Client: The target is a protease complex subunit PrcB family protein from Thermoanaerobacterium.
Target sequence: MNNEEVIHMMLKKATTLPQNVQDVLNKMLDHQDYSLVSSNGLYYIIATRGEMRTSGYSINIDDAKIIKDSDDTTLEVNVSYVNPARDSYVSQVLTYPHDVKSFTYDGKITKVIINTKVGRNITKVNYIKM
Starting nanobody: QVQLVESGGGVVQPGRSLRLSCAASGSTSGIFKMGWYRQAPGKQRELVASIGVYSGRTNYADSVKGRFTISRDNSKNTMYLQMNSLKPEDTAVYYCYAAALNPSVARQGGVDTYWGQGTQVTVSS

Structure prediction before any mutation:
């Protein structure tokens, strides 16, 4: 525990996606999921919420850090969800909220932990993605 | 740039079957999901069934599970809804929809959604 190395990642919004990253996003948009994909020296974090019946839903990849110990290099990602307020005016349009962020890291990531937040509620979910 | 055309609606007796079709044309390569919504008079539009083009995942409203089957013909960009054991409660306008990747559409978070005009299904004695 005291021998852990922690590196906070600088996340960039990914506005143009490499084809292999786009292919993974295409498979995820219709359901809730998370994925980590590498391409051209970058890692891409993909987060999707699936199909929503209205506007007003969103998702944001807030931050990420690498936690390195003797067994694993773990990417820990914090993600926030926004739901429309009960009385808010929303458009009656199908939406597919998602977010993609990139960062650089020279090592191999062996484990991914996703923490999700909706309002003040935080749920920790463990994922192992290639 | 996607056009959706529904067909197959009509008037049928309870317990009978109908098959709805939705043909997609135009710039269809970005479609990642298709499905059916329905709207009865005085009610909100509700999901009936959907299918992920890449994932193959299907989803059904509880009210239609076991009676309705969604499928796609990969060769024709056409989606079907087989509706068996129809009930008066299934009476509605049925709308085909498709979701397509469009990174230029800021209001959709990089996706765009297309709707057909709807086809009427009436189940009555």
């Amino acid at each position: 525990m005291n021998n852990e190395e922690v590196i906070h990642m600088m996340l960039k919004k990914a506005t143009t996606l490499p084809q292999n990253v786009q292919d993974v996003l295409n498979k995820m948009l219709d359901h809730q999921d998370y994925s980590l994909v590498s391409s051209n020296g970058l890692y891409y974090i993909i987060a999707t919420r699936g199909e929503m019946r209205t506007s007003g839903y969103s998702i944001n990849i807030d931050d990420a850090k690498i936690i390195k110990d003797s067994d694993d290099t773990t990417l820990e990602v914090n993600v926030s969800y926004v739901n429309p307020a009960r009385d808010s005016y929303v458009s009656q349009v199908l939406t597919y909220p998602h977010d993609v962020k990139s960062f650089t890291y020279d090592g191999k990531i062996t484990k991914v932990i996703i923490n999700t937040k909706v309002g003040r509620n935080i749920t920790k979910v463990n994922y192992i993605k290639m | 740039q996607v056009q959706l055309v529904e067909s197959g609606g009509g008037v049928v007796q309870p317990g009978r079957s109908l098959r709805l079709s939705c043909a997609a044309s135009g710039s269809t390569s970005g479609i990642f999901k298709m499905g059916w919504y329905r709207q009865a008079p005085g009610k909100q539009r509700e999901l009936v069934a959907s299918i992920g083009v890449y994932s193959g995942r299907t989803n059904y409203a509880d009210s239609v599970k076991g009676r309705f089957t969604i499928s796609r013909d990969n060769s024709k960009n056409t989606m079907y809804l087989q509706m068996n054991s129809l009930k008066p409660e299934d009476t509605a306008v049925y709308y085909c929809y498709a979701a397509a990747l469009n990174p230029s559409v800021a209001r959709q978070g990089g996706v765009d959604t297309y709707w057909g005009q709807g086809t009427q299904v009436t189940v009555s004695s």
Structures and outcomes alike are computed here; none of them is a laboratory measurement.

Client: The first trial is p.Tyr97Ser, in CDR3 of the binder, counting residues straight along the chain. What does it do?

Consultant: This replacement is predicted to be tolerated, with binding about the same, so the starting design remains the current lead. Tyr97 hydrogen-bonds to the target's Glu51 and rests against its Leu94. Ser97 has no lasting contact with the target. The binder also settles differently, and its Lys33 gains a hydrogen bond to target Tyr96, which may help offset the loss.

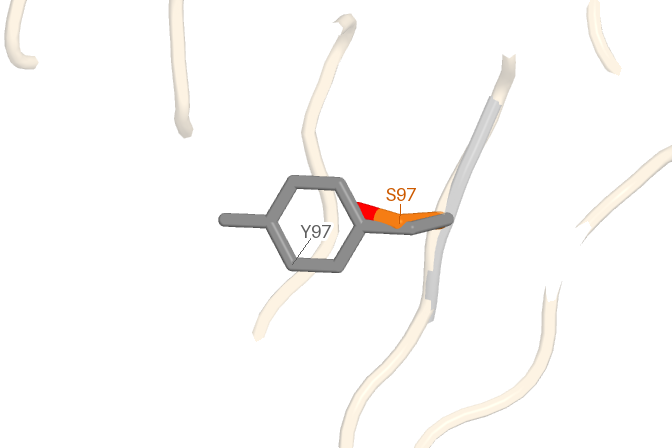
Close-up of p.Tyr97Ser, old side chain gray and new one orange, with no target residue close enough to be drawn in blue. In every panel, a dashed line is a polar contact in that particular model; the text goes by what most predictions agree on, which may be fewer bonds.

Client: Next is p.Gln108Glu, also in CDR3. How does it fare?

Consultant: By the model it is harmless: predicted binding hardly moves, and the lead is unchanged. Gln108 makes no lasting contact with the target, and Glu108 only grazes the target's Ser55, Gly56 and Tyr57. A side chain at the margin probably has little influence, even when it gains a negative charge.

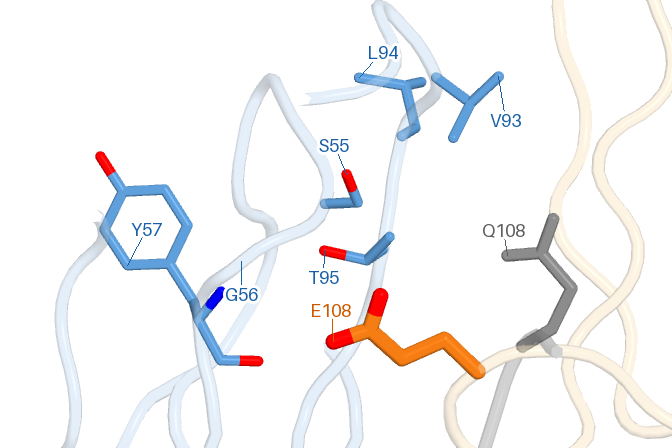
Close-up of p.Gln108Glu near target residues Ser55, Gly56, Tyr57, Val93, Leu94 and Thr95.

Client: And p.Phe32Met, in CDR1?

Consultant: The replacement is predicted to impair binding, so it is not kept. Phe32 sits against the target's Leu29 and Tyr96. Met32 still reaches Leu29, and now Asn26, but loses Tyr96. The pose shifts too, and binder residues Tyr37 and Tyr97 both lose Leu94. Methionine is nonpolar but not aromatic, so it may be a poorer partner for Tyr96.

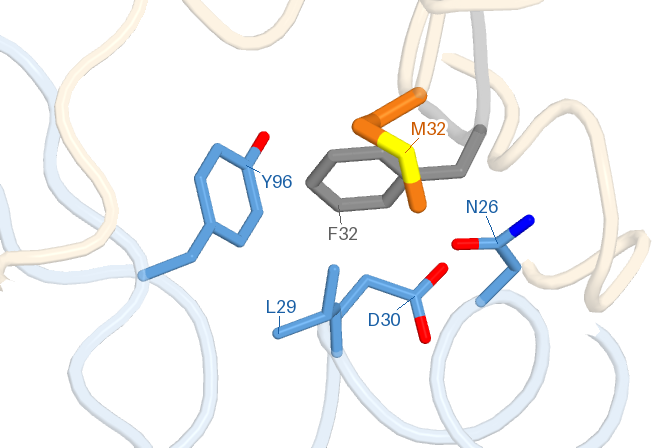
Close-up of p.Phe32Met near target residues Asn26, Leu29, Asp30 and Tyr96.

Client: What about p.Phe32Leu at the same position?

Consultant: It is less likely to bind, by the model, and Phe32 stays. The predicted complex is too uncertain for the contacts of Leu32 to be read. Leucine is smaller than phenylalanine and has no ring, so it may fill the space beside Leu29 and Tyr96 less well.

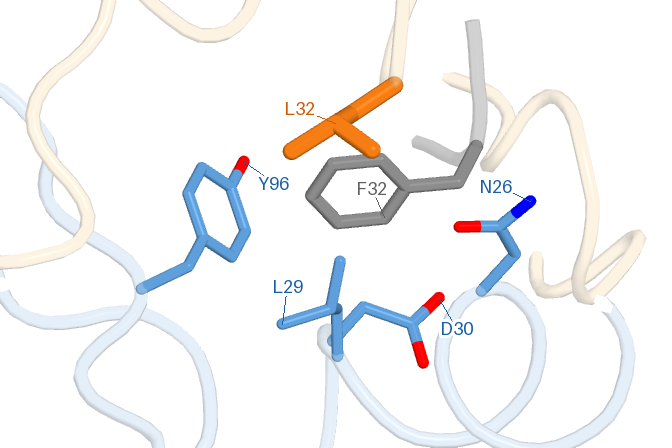
Close-up of p.Phe32Leu near target residues Asn26, Leu29, Asp30 and Tyr96.

Client: Back in CDR3, the next trial is p.Tyr97Trp. What is the prediction?

Consultant: No real change: the replacement is predicted to be tolerated, and the lead stands. Trp97 keeps the contact with the target's Leu94 but gives up the hydrogen bond to Glu51. As Ser97 also leaves predicted binding about level, neither contact of Tyr97 looks decisive by itself.

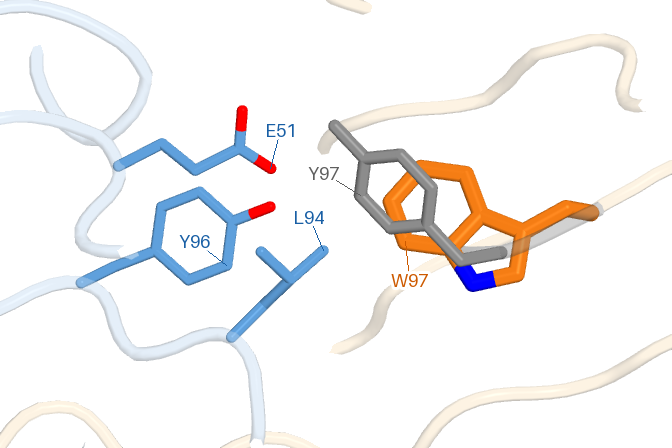
Close-up of p.Tyr97Trp near target residues Glu51, Leu94 and Tyr96.

Client: How does p.Phe32Pro do?

Consultant: The predicted effect is neutral, and the current lead stays as it is. Pro32 still touches both Leu29 and Tyr96 of the target. The pose moves: the backbones of binder residues Tyr54 and Ser55 gain hydrogen bonds to Asp30, while Lys33 loses Tyr96. Keeping both nonpolar contacts may be why this smaller residue is accepted, so an aromatic ring is not strictly required here.

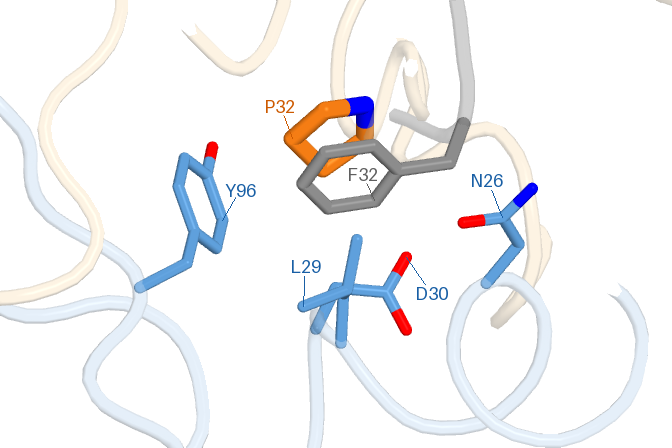
Close-up of p.Phe32Pro near target residues Asn26, Leu29, Asp30 and Tyr96.

Client: The next trial is p.Phe32Tyr, which keeps the ring and adds a hydroxyl. Does that suit the site?

Consultant: The replacement is predicted to be harmful, and it is set aside. The model gives no dependable placement, so its contacts cannot explain the result. One possibility is that the polar hydroxyl is unwelcome where Phe32 meets Leu29 and Tyr96.

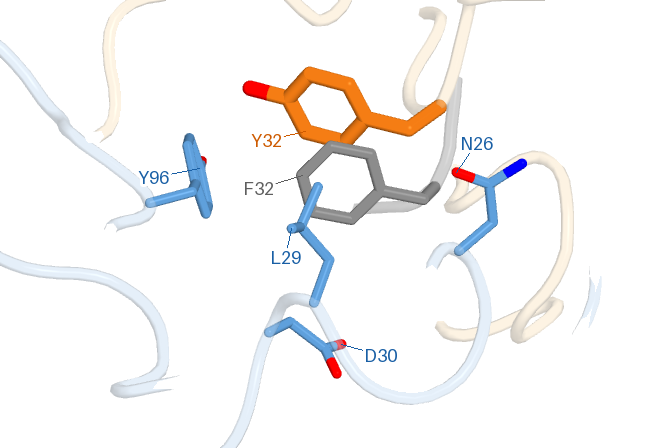
Close-up of p.Phe32Tyr near target residues Asn26, Leu29, Asp30 and Tyr96.

Client: And p.Gly110Tyr, in CDR3?

Consultant: It is predicted to be tolerated, neither helping nor hurting, so Gly110 remains. Glycine makes only a marginal contact with the target's His98, whereas Tyr110 lies against target residues Ser55 and Thr95. These new neighbors are small and polar, which may be why a large aromatic side chain earns so little from them.

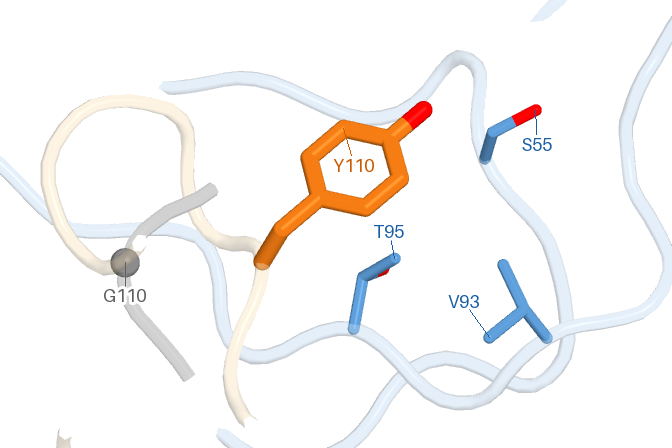
Close-up of p.Gly110Tyr, with the old binder laid onto the new pose, near target residues Ser55, Val93 and Thr95.

Client: What happens with p.Phe32Arg?

Consultant: The predicted effect is strongly negative, and the lead does not change. No reliable pose emerges for Arg32. A positively charged side chain is probably a poor replacement for a nonpolar ring that rests on Leu29 and Tyr96.

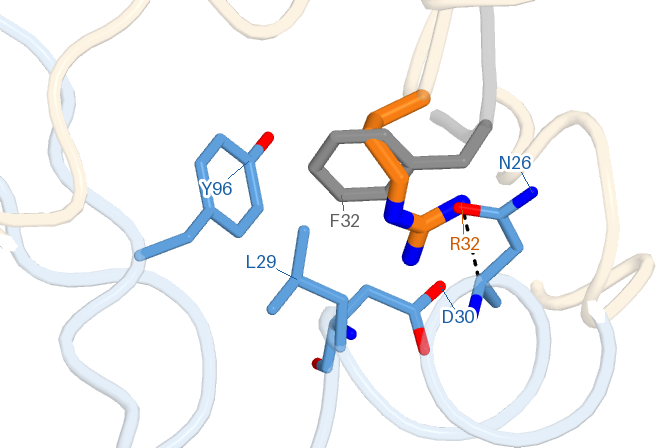
Close-up of p.Phe32Arg near target residues Asn26, Leu29, Asp30 and Tyr96.

Client: Then the opposite charge, p.Phe32Glu?

Consultant: This one is predicted to impair binding as well, though less severely than arginine, and it is not carried forward. Glu32 still touches the target's Leu29 and Tyr96, but it brings its negative charge close to Asp30, which is also negative. That repulsion is a likely cost. Elsewhere the binder's Arg57 gains a salt bridge with Asp30, which evidently does not make up for it.

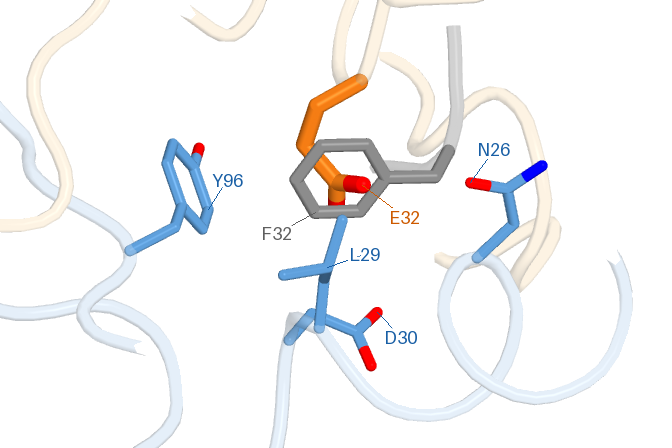
Close-up of p.Phe32Glu near target residues Asn26, Leu29, Asp30 and Tyr96.

Client: And with the side chain removed, p.Phe32Gly?

Consultant: The replacement is predicted to be severely damaging, so Phe32 is retained. The modelled pose is again too uncertain to interpret. Glycine has no side chain to offer Leu29 or Tyr96, and that is the simplest likely reason.

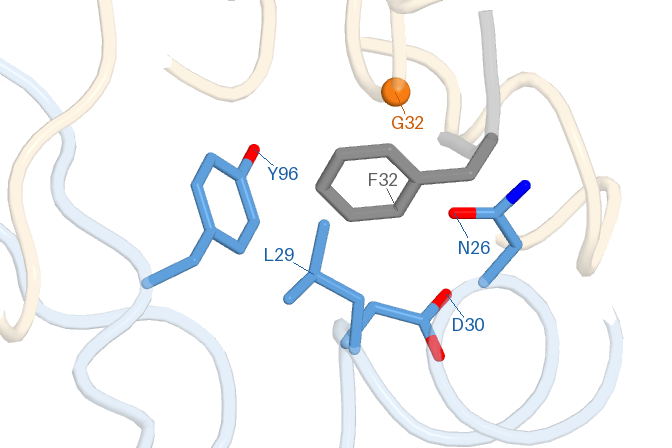
Close-up of p.Phe32Gly near target residues Asn26, Leu29, Asp30 and Tyr96.

Client: Moving to CDR3, what does p.Gly109Tyr do?

Consultant: It is predicted to improve binding, and it is carried forward, so the current lead now has Tyr109. Gly109 offers only a hydrogen bond from its backbone to the target's His98. Tyr109 lies against target residues Thr16 and Leu17, and its side chain hydrogen-bonds to the backbone of Leu17. The gain probably comes from a side chain that supplies both nonpolar surface and a polar group.

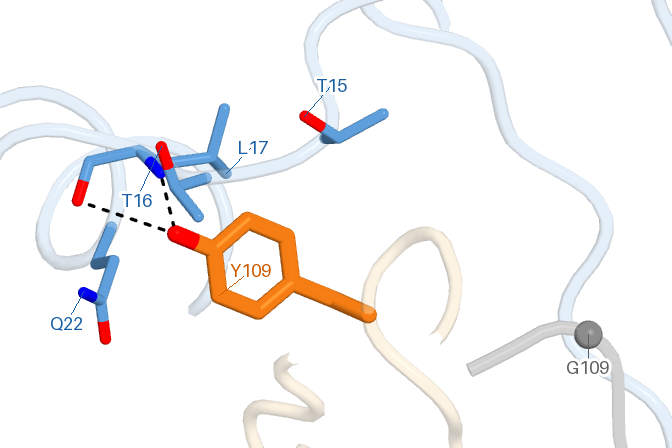
Close-up of p.Gly109Tyr, with the old binder laid onto the new pose, near target residues Thr15, Thr16, Leu17 and Gln22.

Client: On that lead, the next trial is p.Pro103Ile, again in CDR3. What is its effect?

Consultant: The replacement is predicted to be advantageous, and Ile103 joins Tyr109 in the current lead. Pro103 has only a marginal contact with the target's Gln22, while Ile103 lies firmly against it. Nearby, the binder's Leu101 gains contact with Asn26 and Tyr54 gains a hydrogen bond to it, although Lys33 loses Tyr96. The larger nonpolar side chain may simply cover Gln22 better.

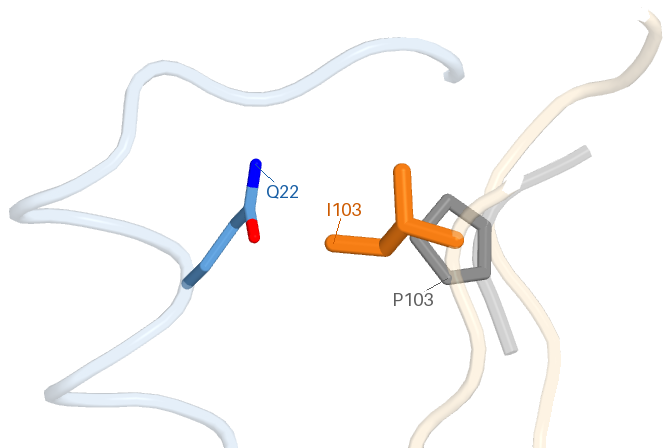
Close-up of p.Pro103Ile near target residue Gln22.

Client: How does p.Leu101Phe compare with this lead?

Consultant: It is less likely to bind, by the model, and Leu101 stays. Leu101 already sits among target residues Leu25, Asn26 and Leu29. Phe101 keeps all of these and adds Gln22, yet binder residue Tyr109 loses a backbone hydrogen bond with Thr15, and Leu47 loses Arg53. The bulkier ring may disturb its surroundings, though the contacts do not settle the matter.

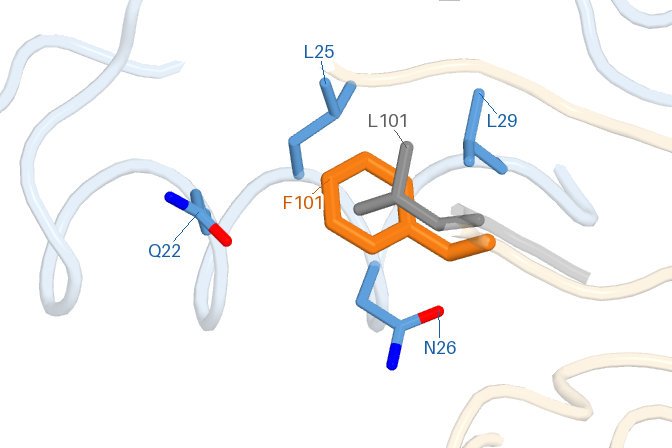
Close-up of p.Leu101Phe near target residues Gln22, Leu25, Asn26 and Leu29.

Client: Position 32 returns on the current lead, with p.Phe32Ser. What is predicted?

Consultant: A large loss: the replacement is predicted to be very damaging, and it is dropped. In this lead, Phe32 touches the target's Asn26, Leu29, Asp30 and Tyr96. Ser32 keeps only Asn26 and Leu29, and binder residue Leu101 loses Leu29. Serine is small and polar, so it probably cannot replace the nonpolar surface of phenylalanine.

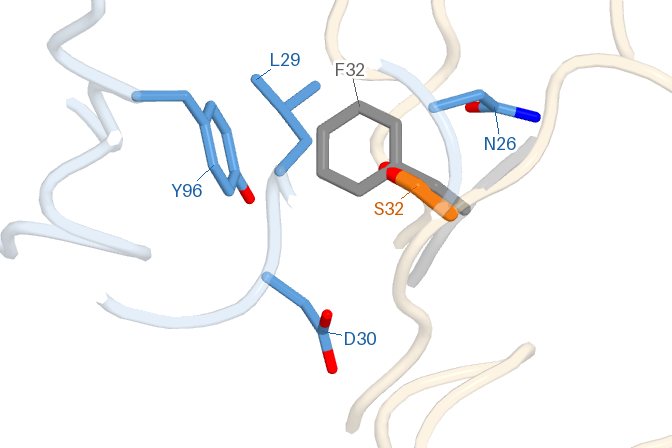
Close-up of p.Phe32Ser near target residues Asn26, Leu29, Asp30 and Tyr96.

Client: And p.Phe32Tyr, tried again now that Tyr109 and Ile103 are present?

Consultant: The predicted effect is negative once more, and this time large, so the lead is unchanged. There is still no trustworthy pose from which to read contacts. The added hydroxyl remains the likely problem, since it is the only chemical difference from phenylalanine.

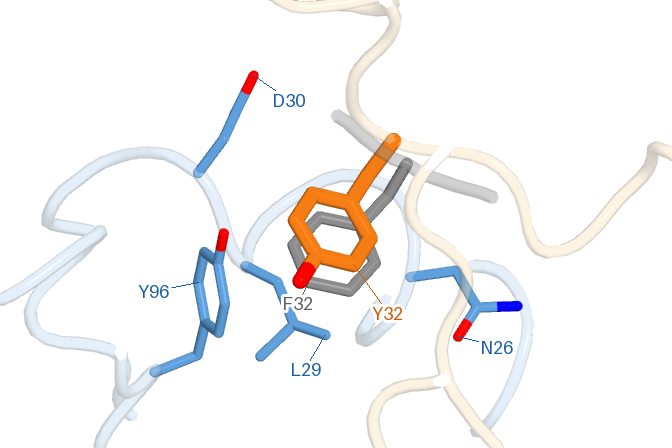
Close-up of p.Phe32Tyr in the later lead, near target residues Asn26, Leu29, Asp30 and Tyr96.

Client: Next door in CDR1 is p.Lys33Leu. What does that replacement do?

Consultant: It is predicted to be helpful and is carried forward, so the current lead now combines Tyr109, Ile103 and Leu33. Lys33 forms a salt bridge with the target's Glu51 and also touches Asp30. Leu33 gives up that salt bridge, keeps Asp30 and gains Tyr96. Nonpolar contact with Tyr96 may be worth more here than the charge pairing.

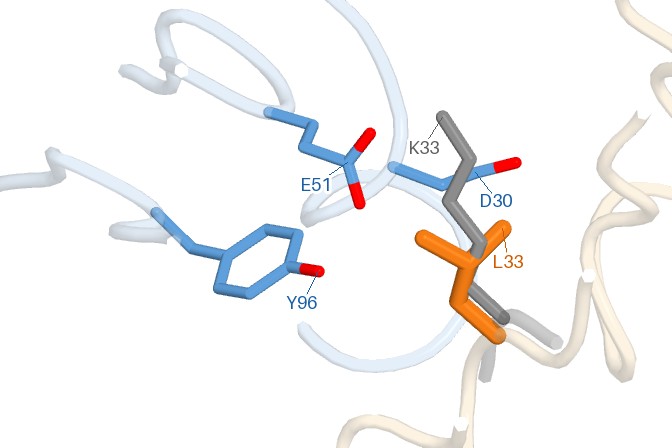
Close-up of p.Lys33Leu near target residues Asp30, Glu51 and Tyr96.

Client: And p.Arg107Val, in CDR3?

Consultant: The replacement is predicted to be harmless but brings no gain, so Arg107 stays. Arg107 only skims target residues Thr15 and Thr16, whereas Val107 rests more closely on Thr16. Elsewhere the changes are mixed: binder residue Tyr54 gains a hydrogen bond to Asn26, but Leu33 loses Tyr96 and Arg57 loses its hydrogen bond to His31. These may roughly cancel.

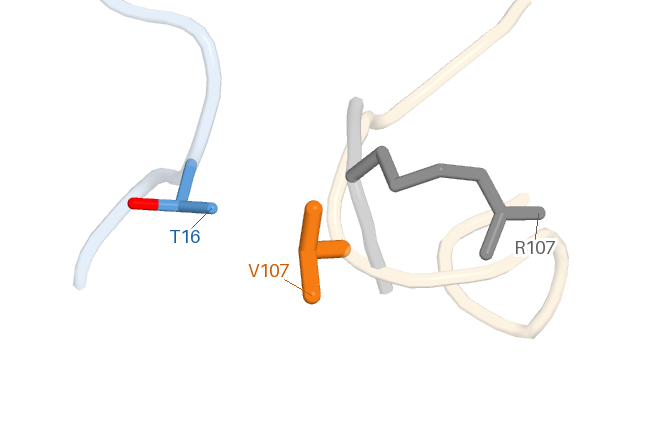
Close-up of p.Arg107Val near target residue Thr16.

Client: Which design is the overall best?

Consultant: It is the lead carrying p.Gly109Tyr, p.Pro103Ile and p.Lys33Leu. It is predicted to bind far better than the starting design, and its interface is modelled with confidence.
Final nanobody: QVQLVESGGGVVQPGRSLRLSCAASGSTSGIFLMGWYRQAPGKQRELVASIGVYSGRTNYADSVKGRFTISRDNSKNTMYLQMNSLKPEDTAVYYCYAAALNISVARQYGVDTYWGQGTQVTVSS

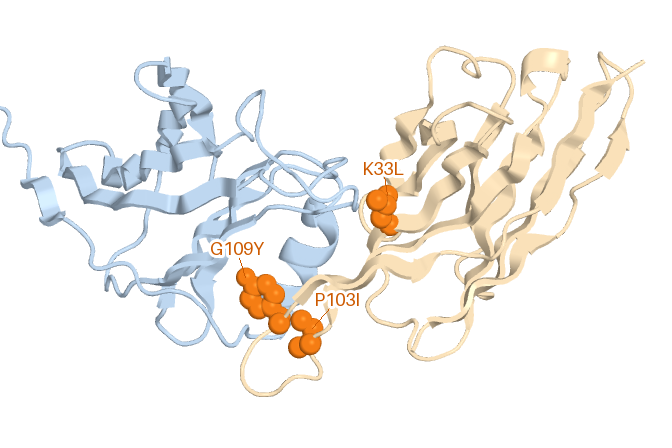
The whole final complex, target pale blue and binder pale orange, with the side chains that differ from the start as orange spheres.

Client: So what does this target want from a binder?

Consultant: The predictions favor a largely nonpolar surface at the center, with polar contacts around it. Binder position 32 is the most sensitive one tested. Phenylalanine suits it, meeting the target's Asn26, Leu29 and Tyr96. Proline is tolerated, but methionine, leucine, tyrosine, serine, glycine and either charge are all predicted to do worse.

Beside it, position 33 favors leucine against Asp30 and Tyr96, even at the cost of a salt bridge. In CDR3, position 101 favors leucine among Leu25, Asn26 and Leu29, and the larger phenylalanine is best avoided. Position 103 favors isoleucine over proline against Gln22, and position 109 favors tyrosine over glycine, near Leu17, Leu25 and His98. Each of these preferences rests on a single comparison.

Positions 97, 107, 108 and 110 tolerate the replacements tried, so they look like poor places to seek large gains. In the final model, Ser55 and Arg57 of the binder also hydrogen-bond to Asp30 and His31, but neither residue is varied, so their importance remains open. Above all, the predictions advise against putting polar or charged groups at position 32, and against assuming that more contacts always mean better binding.